The target was an SbsA Ig-like domain-containing protein from Reichenbachiella.

Target sequence: MMKMWNVFWVLVVLTSCGDPNEDCCNELKKVTLGEPFSITQGETIDVDSSIIEITFTQLINDSLCPEDVECVTQGTLTIKIDINGTEKTLSIGDNQIPQVDYKNYVIELQQLVYPTKQSQKDNGNSTYAVQMLITRT

Starting nanobody, numbered sequentially along the chain: QVQLQESGGGLVQAGGSLRLSCKASGITYPINNVTWYRQAPGKERELVALIRSDGSTNTVDSVKGRFTISRDNVQNTVYLEMNNLKPEDTAVYYCNAIVVALAESYWGQGTQVTVSS

This is the structural model for those sequences.
Amino acid sequence: MMKMWNVFWVLVVLTSCGDPNEDCCNELKKVTLGEPFSITQGETIDVDSSIIEITFTQLINDSLCPEDVECVTQGTLTIKIDINGTEKTLSIGDNQIPQVDYKNYVIELQQLVYPTKQSQKDNGNSTYAVQMLITRT
Amino acid sequence: QVQLQESGGGLVQAGGSLRLSCKASGITYPINNVTWYRQAPGKERELVALIRSDGSTNTVDSVKGRFTISRDNVQNTVYLEMNNLKPEDTAVYYCNAIVVALAESYWGQGTQVTVSS
């Protein structure tokens, strides 16, 4: 009755985190305080040893000048983030302050990472990514 | 440890001017972003102006054209020049400084600005 079954079960279990069809590798991306990081819309990241979880939840507005276009104004980018269940709004661009506080943290939205070119912004399927920085007080 | 001290607040009549200072001491690493916030009685603290280490600035629409933020990296001091002051500018003004090398930010204790009509 001891065929290859137990060996097969053990080998599958041992390799399951390397298997793209297994969901065992869904740990949150960890970022370091004081180091700029990128976050994609819908992504949740782990900050400060799991004390803070941040999600880029929603793109509100993007009128930033594409890198391949000449514009009269710089424009703005506005996003929503979730920090441990608390919603915050961050904006960069003309007359925007790209910084919010949450408890003993200060969070800065630094720049748009993607999409930056006009054709990329015109693509309705583009998933936004931004660069942020987090410091502790 | 880095410490921030605001100064330059006081009582001023509407239409007047004040210059706030945020002086940093105990500095071992360069200071990065410095942000002025204000908090009026019974209201949430709100952003006013930001200056980066490269001297680039941002200001909120409610004070655009009236407030100017600047910095002196030799003196480790950031200024908020407030002109054409209005009663609604009455608040405690705080500075916040980010030190990227320490992964930390610091708050001052605030300076009161009171604008009488």
């Amino acid at each position: 009755m001891m065929k290859m079954w137990n060996v097969f079960w053990v080998l599958v279990v041992l390799t399951s985190c390397g298997d793209p069809n297994e969901d065992c590798c869904n740990e949150l991306k960890k970022v370091t305080l004081g180091e700029p990081f990128s976050i994609t819309q819908g992504e949740t990241i782990d900050v400060d040893s799991s004390i803070i979880e941040i999600t880029f939840t929603q793109l509100i507005n993007d009128s930033l000048c594409p890198e391949d276009v000449e514009c009269v104004t710089q424009g703005t980018l506005t996003i929503k983030i979730d920090i441990n269940g608390t919603e915050k709004t961050l904006s960069i661009g003309d007359n925007q302050i790209p910084q919010v506080d949450y408890k003993n943290y200060v969070i800065e939205l630094q720049q748009l990472v993607y999409p930056t070119k006009q054709s990329q912004k015109d693509n309705g399927n583009s998933t936004y990514a931004v660069q942020m920085l987090i410091t502790r007080t | 440890q880095v410490q921030l001290q605001e100064s330059g607040g006081g009582l001023v009549q509407a239409g007047g001017s004040l210059r706030l200072s945020c002086k940093a001491s105990g500095i071992t690493y360069p200071i990065n972003n410095v942000t002025w916030y204000r908090q009026a009685p019974g209201k949430e603290r709100e952003l006013v102006a930001l200056i980066r280490s490269d001297g680039s600035t941002n200001t909120v629409d409610s004070v655009k054209g009236r407030f100017t933020i600047s910095r002196d990296n030799v003196q480790n001091t950031v200024y908020l020049e407030m002109n054409n002051l209005k009663p609604e500018d009455t608040a405690v003004y705080y500075c916040n400084a980010i030190v990227v090398a320490l992964a930390e930010s610091y708050w001052g204790q605030g300076t009161q600005v009171t604008v009488s009509s």

All structures and effects on binding described here came from computational prediction rather than laboratory measurement.

## Mutant 1: T59S

In the T59S mutant, predicted binding was weaker than in the parent, the best design up to that point. Binder Thr59, in CDR2, had only grazed target Asn95, and the serine mutant could not be placed reliably on the target. So marginal a contact did not explain the cost of removing one methyl group.

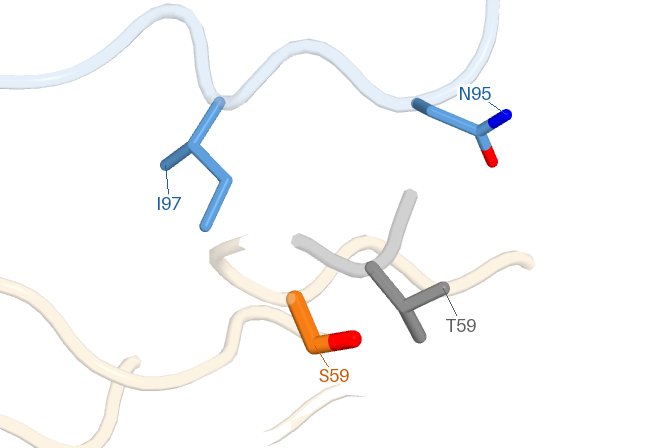
T59S near target Asn95 and Ile97, with the old side chain gray, the new one orange and target residues blue. Throughout, dashed lines are the polar contacts of just the one model drawn; some don't hold up in repeat predictions, and the text doesn't count them.

## Mutant 2: A103M

After A103M, the binder was predicted to hold the target far more loosely than the parent did. Ala103, in CDR3, had rested against target Leu33 and formed a backbone-to-backbone hydrogen bond with target Arg136. No dependable complex emerged with methionine, whose longer side chain may not have fitted where the two backbones met.

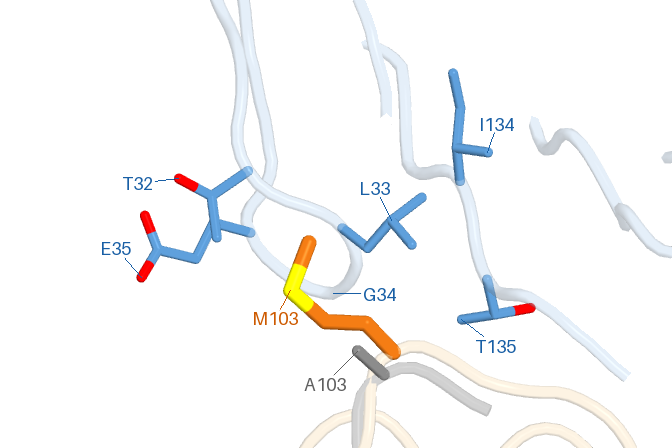
A103M, overlaid on the parent's pose, near target Leu33, Gly34 and Thr135.

## Mutant 3: A103T+S105G

Carrying A103T+S105G, the binder formed a much weaker modelled interaction than the parent, in an uncertain orientation. Both original CDR3 residues had hydrogen-bonded through their backbones to target Arg136. A branched threonine or a flexible glycine could have disturbed this pairing, but their effects were not separable.

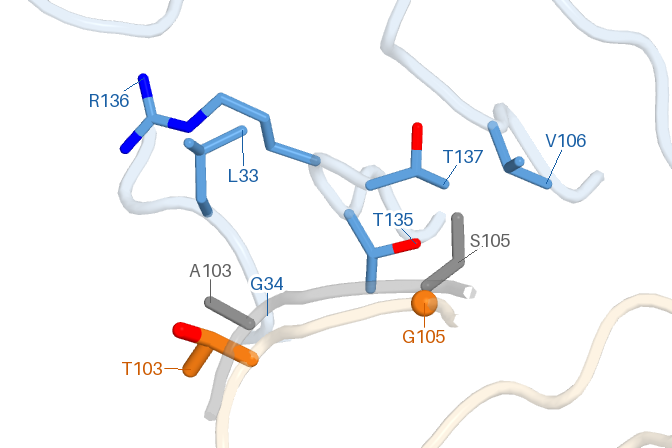
A103T+S105G near target Leu33, Val106 and Arg136.

## Mutant 4: R52K+A103L+S105R

Introducing R52K+A103L+S105R loosened predicted binding. Binder Arg52, in CDR2, had lain at the margin of target Pro98 and Glu108, and lysine preserved its charge. The other mutations put bulky side chains at both positions paired with target Arg136. Crowding there was plausible, although no trustworthy structure was obtained.

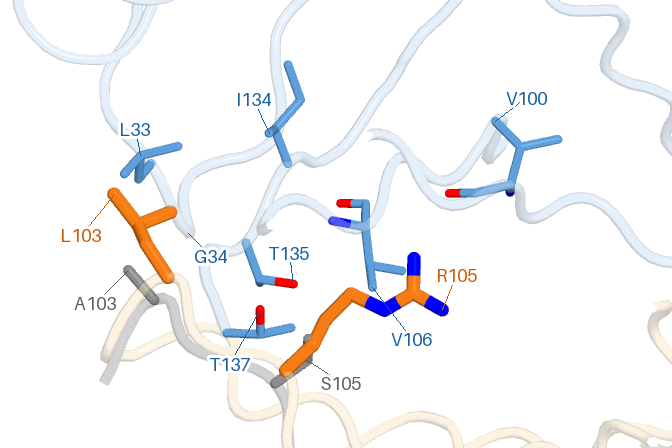
A103L and S105R, overlaid on the parent's pose, near target Leu33, Val106 and Thr135.

## Mutant 5: N33Y+R52I+V100Y

The N33Y+R52I+V100Y mutant was expected to bind far more weakly than the parent, and its placement was unresolved. Binder Asn33, in CDR1, had hydrogen-bonded to target Glu108, while Val100, in CDR3, had brushed target Gly34 and Leu133. Replacing both Asn33 and Arg52 may have deprived the acidic Glu108 of suitable neighbors, though the tyrosine at 100 could also have contributed.

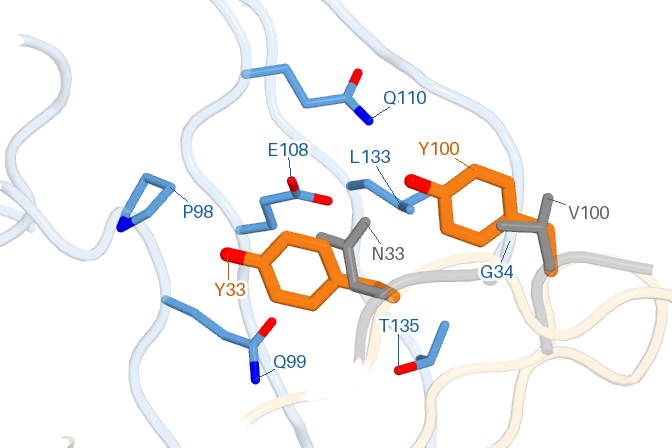
N33Y and V100Y, overlaid on the parent's pose, near target Gln99, Glu108 and Leu133.

## Mutant 6: N58R+A103G+E104L

In the N58R+A103G+E104L mutant, computed recognition of the target was far poorer than in the parent, with no credible binding mode. Binder Asn58, in CDR2, had packed against target Gln96 and hydrogen-bonded to its backbone, a role perhaps unsuited to a long arginine. In CDR3, glycine removed the methyl group facing target Leu33, and leucine replaced a glutamate that only skimmed target Thr135 and Arg136.

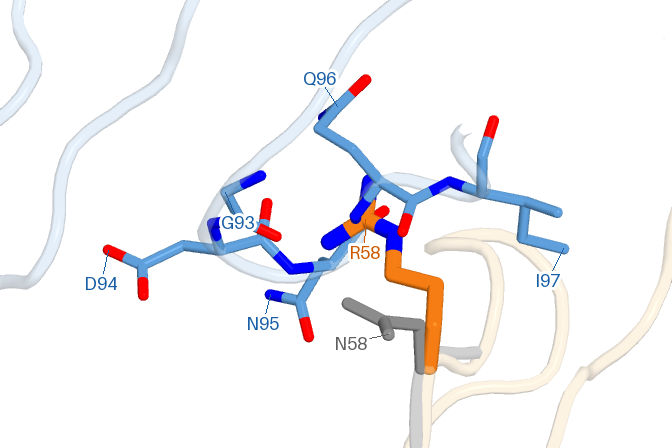
N58R, overlaid on the parent's pose, near target Asn95, Gln96 and Ile97.

## Mutant 7: N58S+E104L+S105H

With N58S+E104L+S105H, the predicted association was weaker than in the parent. Serine kept a hydrogen-bonding group at the position facing target Gln96, whereas leucine and histidine changed the CDR3 segment beside target Arg136 more drastically. The model was too uncertain to show which contacts survived.

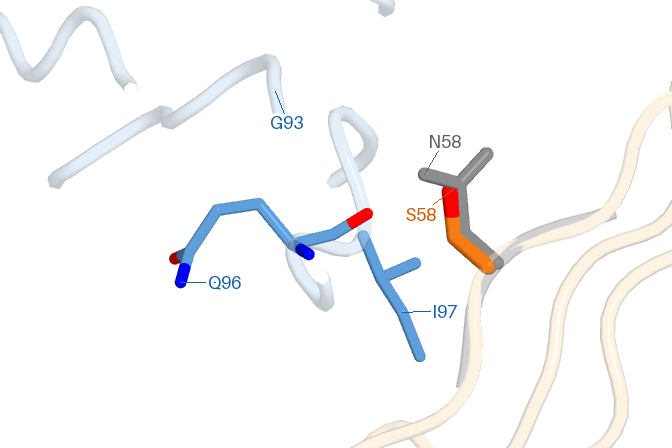
N58S, overlaid on the parent's pose, near target Gly93, Gln96 and Ile97.

## Mutant 8: V100P

After V100P, the binder was predicted to grip the target more tightly, and this mutant became the parent. Proline touched target Gly34 and Leu133 as lightly as valine had, so these contacts did not account for the gain. Its ring restricts backbone rotation and may have steadied CDR3.

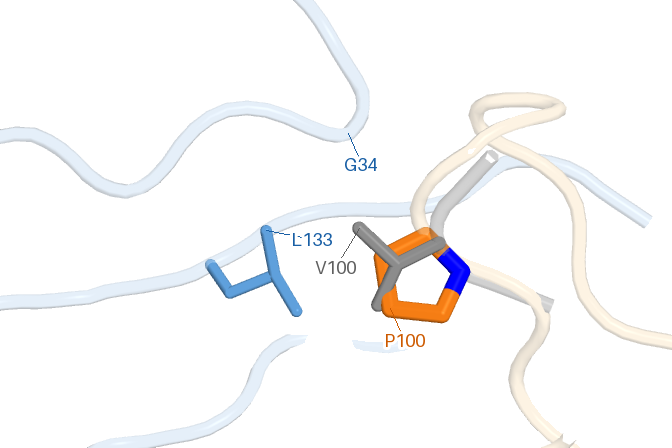
V100P near target Gly34 and Leu133.

## Mutant 9: T35A+N58S

Carrying T35A+N58S, the binder made a stronger computed interaction than the parent, and both mutations were retained. Alanine in CDR1 gave up the hydrogen bond from Thr35 to target Gln99. Ser58 kept the bond to the target's Gln96 backbone, lost one that Asn58 had made to Gly93, and packed against Asn95.

Elsewhere, the backbone of binder Thr59 replaced Lys64 as a hydrogen-bond partner of target Asn95, and binder Tyr37 came to rest on target Asp101. The smaller side chains may have let the surfaces settle together, but neither could be credited alone.

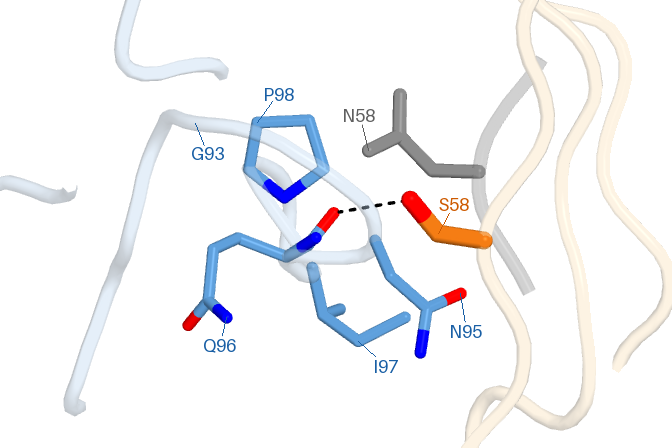
N58S near target Asn95, Gln96 and Ile97.

## Mutant 10: E104Q+S105N

Introducing E104Q+S105N gave much looser predicted binding and no well-defined complex. In the parent, binder Ser105 lay against target Val106 and paired with the Arg136 backbone, while Glu104 made only glancing contacts. These did not explain so large a loss from two modest changes, although removing a negative charge near target Arg136 might have mattered.

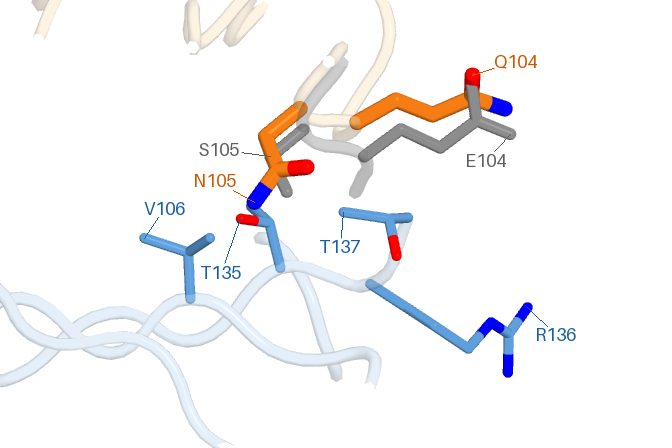
E104Q+S105N, overlaid on the parent's pose, near target Val106, Thr135 and Arg136.

## Mutant 11: P100R+A101E+S105N

The P100R+A101E+S105N mutant was expected to bind far more strongly than the parent, which it replaced. Binder Arg100 packed on target Leu133, as proline had by this stage, and added a salt bridge to Glu108, using both its aliphatic stem and its charged tip. Binder Asn105 preserved the contacts with target Val106 and Arg136, while gaining hydrogen bonds to the Thr135 backbone and to both threonines, Thr135 and Thr137. Glu101, like the alanine before it, made no lasting contact.

Binder Glu44 also gained a salt bridge to target Lys88, Arg45 a hydrogen bond to the target's Lys103 backbone, and Ile98 a contact with target Glu108. No single mutation was isolated, and the contrast with mutant 10 showed that the outcome with Asn105 depended on its neighbors.

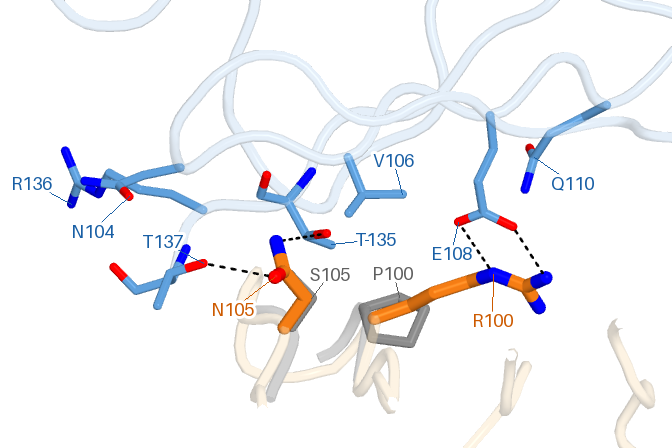
P100R and S105N near target Glu108, Thr135 and Thr137.

## Mutant 12: S58G+E104Y

In the S58G+E104Y mutant, modelled recognition was poorer than in the parent. Without a side chain, binder position 58 lost its hydrogen bond to target Gln96 and its packing on Asn95, while Tyr104 engaged the target no more than glutamate had. Binder Arg52 gained packing on target Pro98, but three binder contacts disappeared: Glu44 with Lys88, Asn105 with Thr137, and Trp107 with Asp101. The serine hydroxyl may have helped anchor the wider interface.

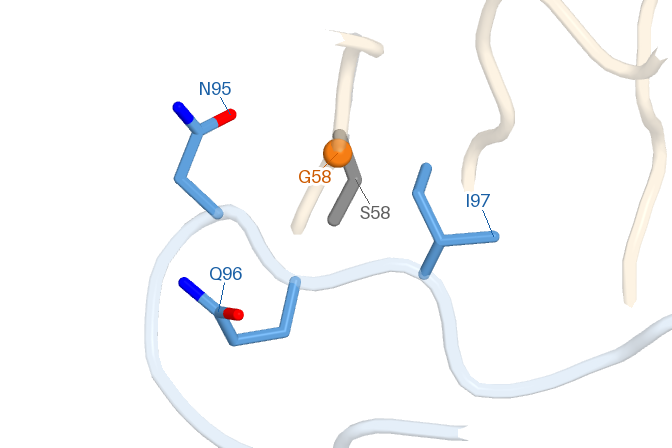
S58G near target Asn95, Gln96 and Ile97.

## Mutant 13: A35W+T57Y+N105E

With A35W+T57Y+N105E, predicted binding fell far below that of the parent, and no reliable orientation was found. Large aromatic rings replaced binder Ala35 and Thr57, which had just reached target Gln99 and Asn95, respectively. They may have lacked room, and glutamate at 105 could not donate side-chain hydrogen bonds as asparagine could.

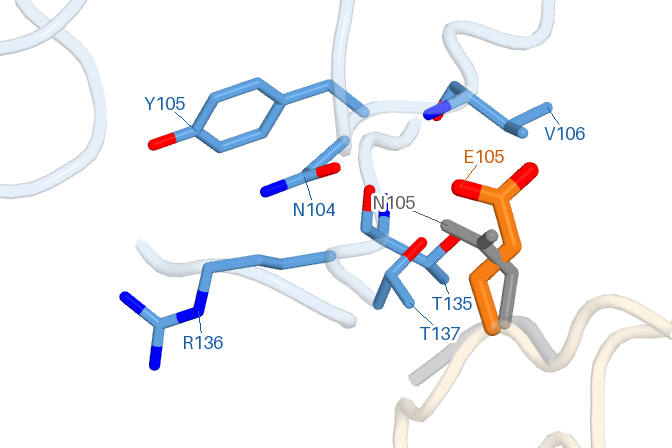
N105E, overlaid on the parent's pose, near target Thr135, Arg136 and Thr137.

## Mutant 14: N33S+N96G+N105D

After N33S+N96G+N105D, the modelled hold on the target was far looser, and the complex was ill-defined. Binder Asn33 had bridged target Gln99 and Glu108, perhaps beyond a serine's reach, while binder Asn96 had only skirted target Gln99 and Val106. Aspartate kept the shape of Asn105 but lacked its amide donor, a likely partner for the target's Thr135 backbone.

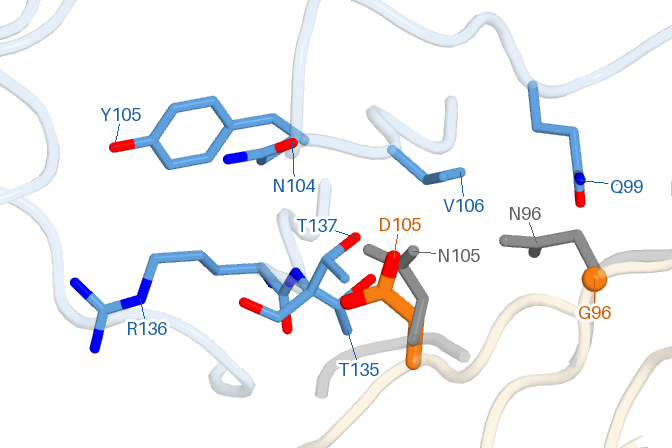
N96G and N105D, overlaid on the parent's pose, near target Gln99, Val106 and Thr135.

## Mutant 15: S58G+N105H

Carrying S58G+N105H, the binder had a far weaker predicted interaction than the parent and could not be positioned with confidence. Glycine again removed the hydroxyl beside target Gln96, and a histidine ring may have been unable to reproduce the bonds from Asn105 to target Thr135 and Thr137.

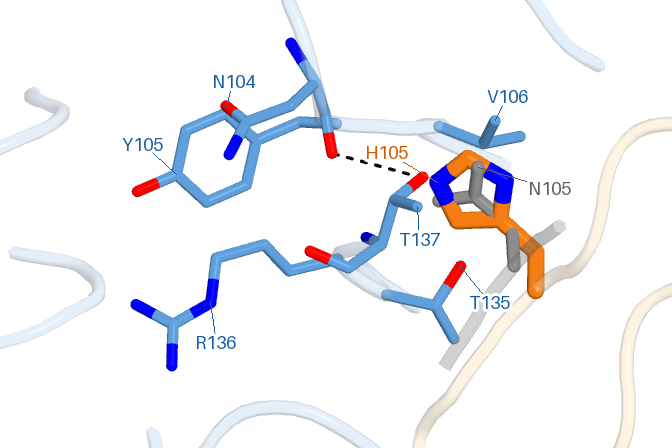
N105H near target Val106, Thr135 and Thr137.

## What the predictions favored

Mutant 11 was the best design overall. It differed from the start by T35A+N58S+V100R+A101E+S105N and was predicted to bind far more strongly, through a confidently modelled interface.

Final sequence: QVQLQESGGGLVQAGGSLRLSCKASGITYPINNVAWYRQAPGKERELVALIRSDGSTSTVDSVKGRFTISRDNVQNTVYLEMNNLKPEDTAVYYCNAIVRELAENYWGQGTQVTVSS

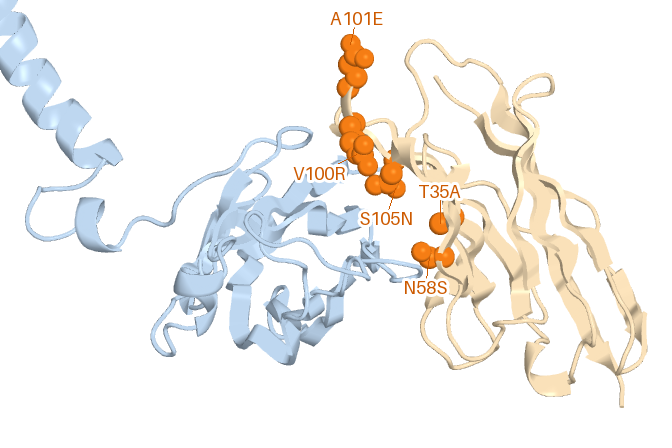
The final complex, with the target pale blue, the binder pale orange and side chains differing from the start as orange spheres.

The predictions favored a CDR3 paired with the backbone of target Arg136, with a small alanine at 103 against Leu33. They also favored Asn105 beside the target's two threonines, in the company of Arg100, which spanned target Leu133 and Glu108. Binder Asn33 supplied hydrogen bonds to target Gln99 and Glu108, and a short polar serine at 58 worked with Thr59 along target Asn95 and Gln96.

The framework mattered too. Hydrophobic Leu47 and Val60 covered target Ile97, Tyr37 and Trp107 packed on Asp101, and Glu44 and Arg45 formed salt bridges with Lys88 and Asp101, respectively.

The predictions argued against replacing binder Ala103, Glu104 or Asn33, against serine at 59 or glycine at 58, and against acidic or bulky residues at 105. Only A103M and T59S were tested alone, so the other cautions rested on combined mutations.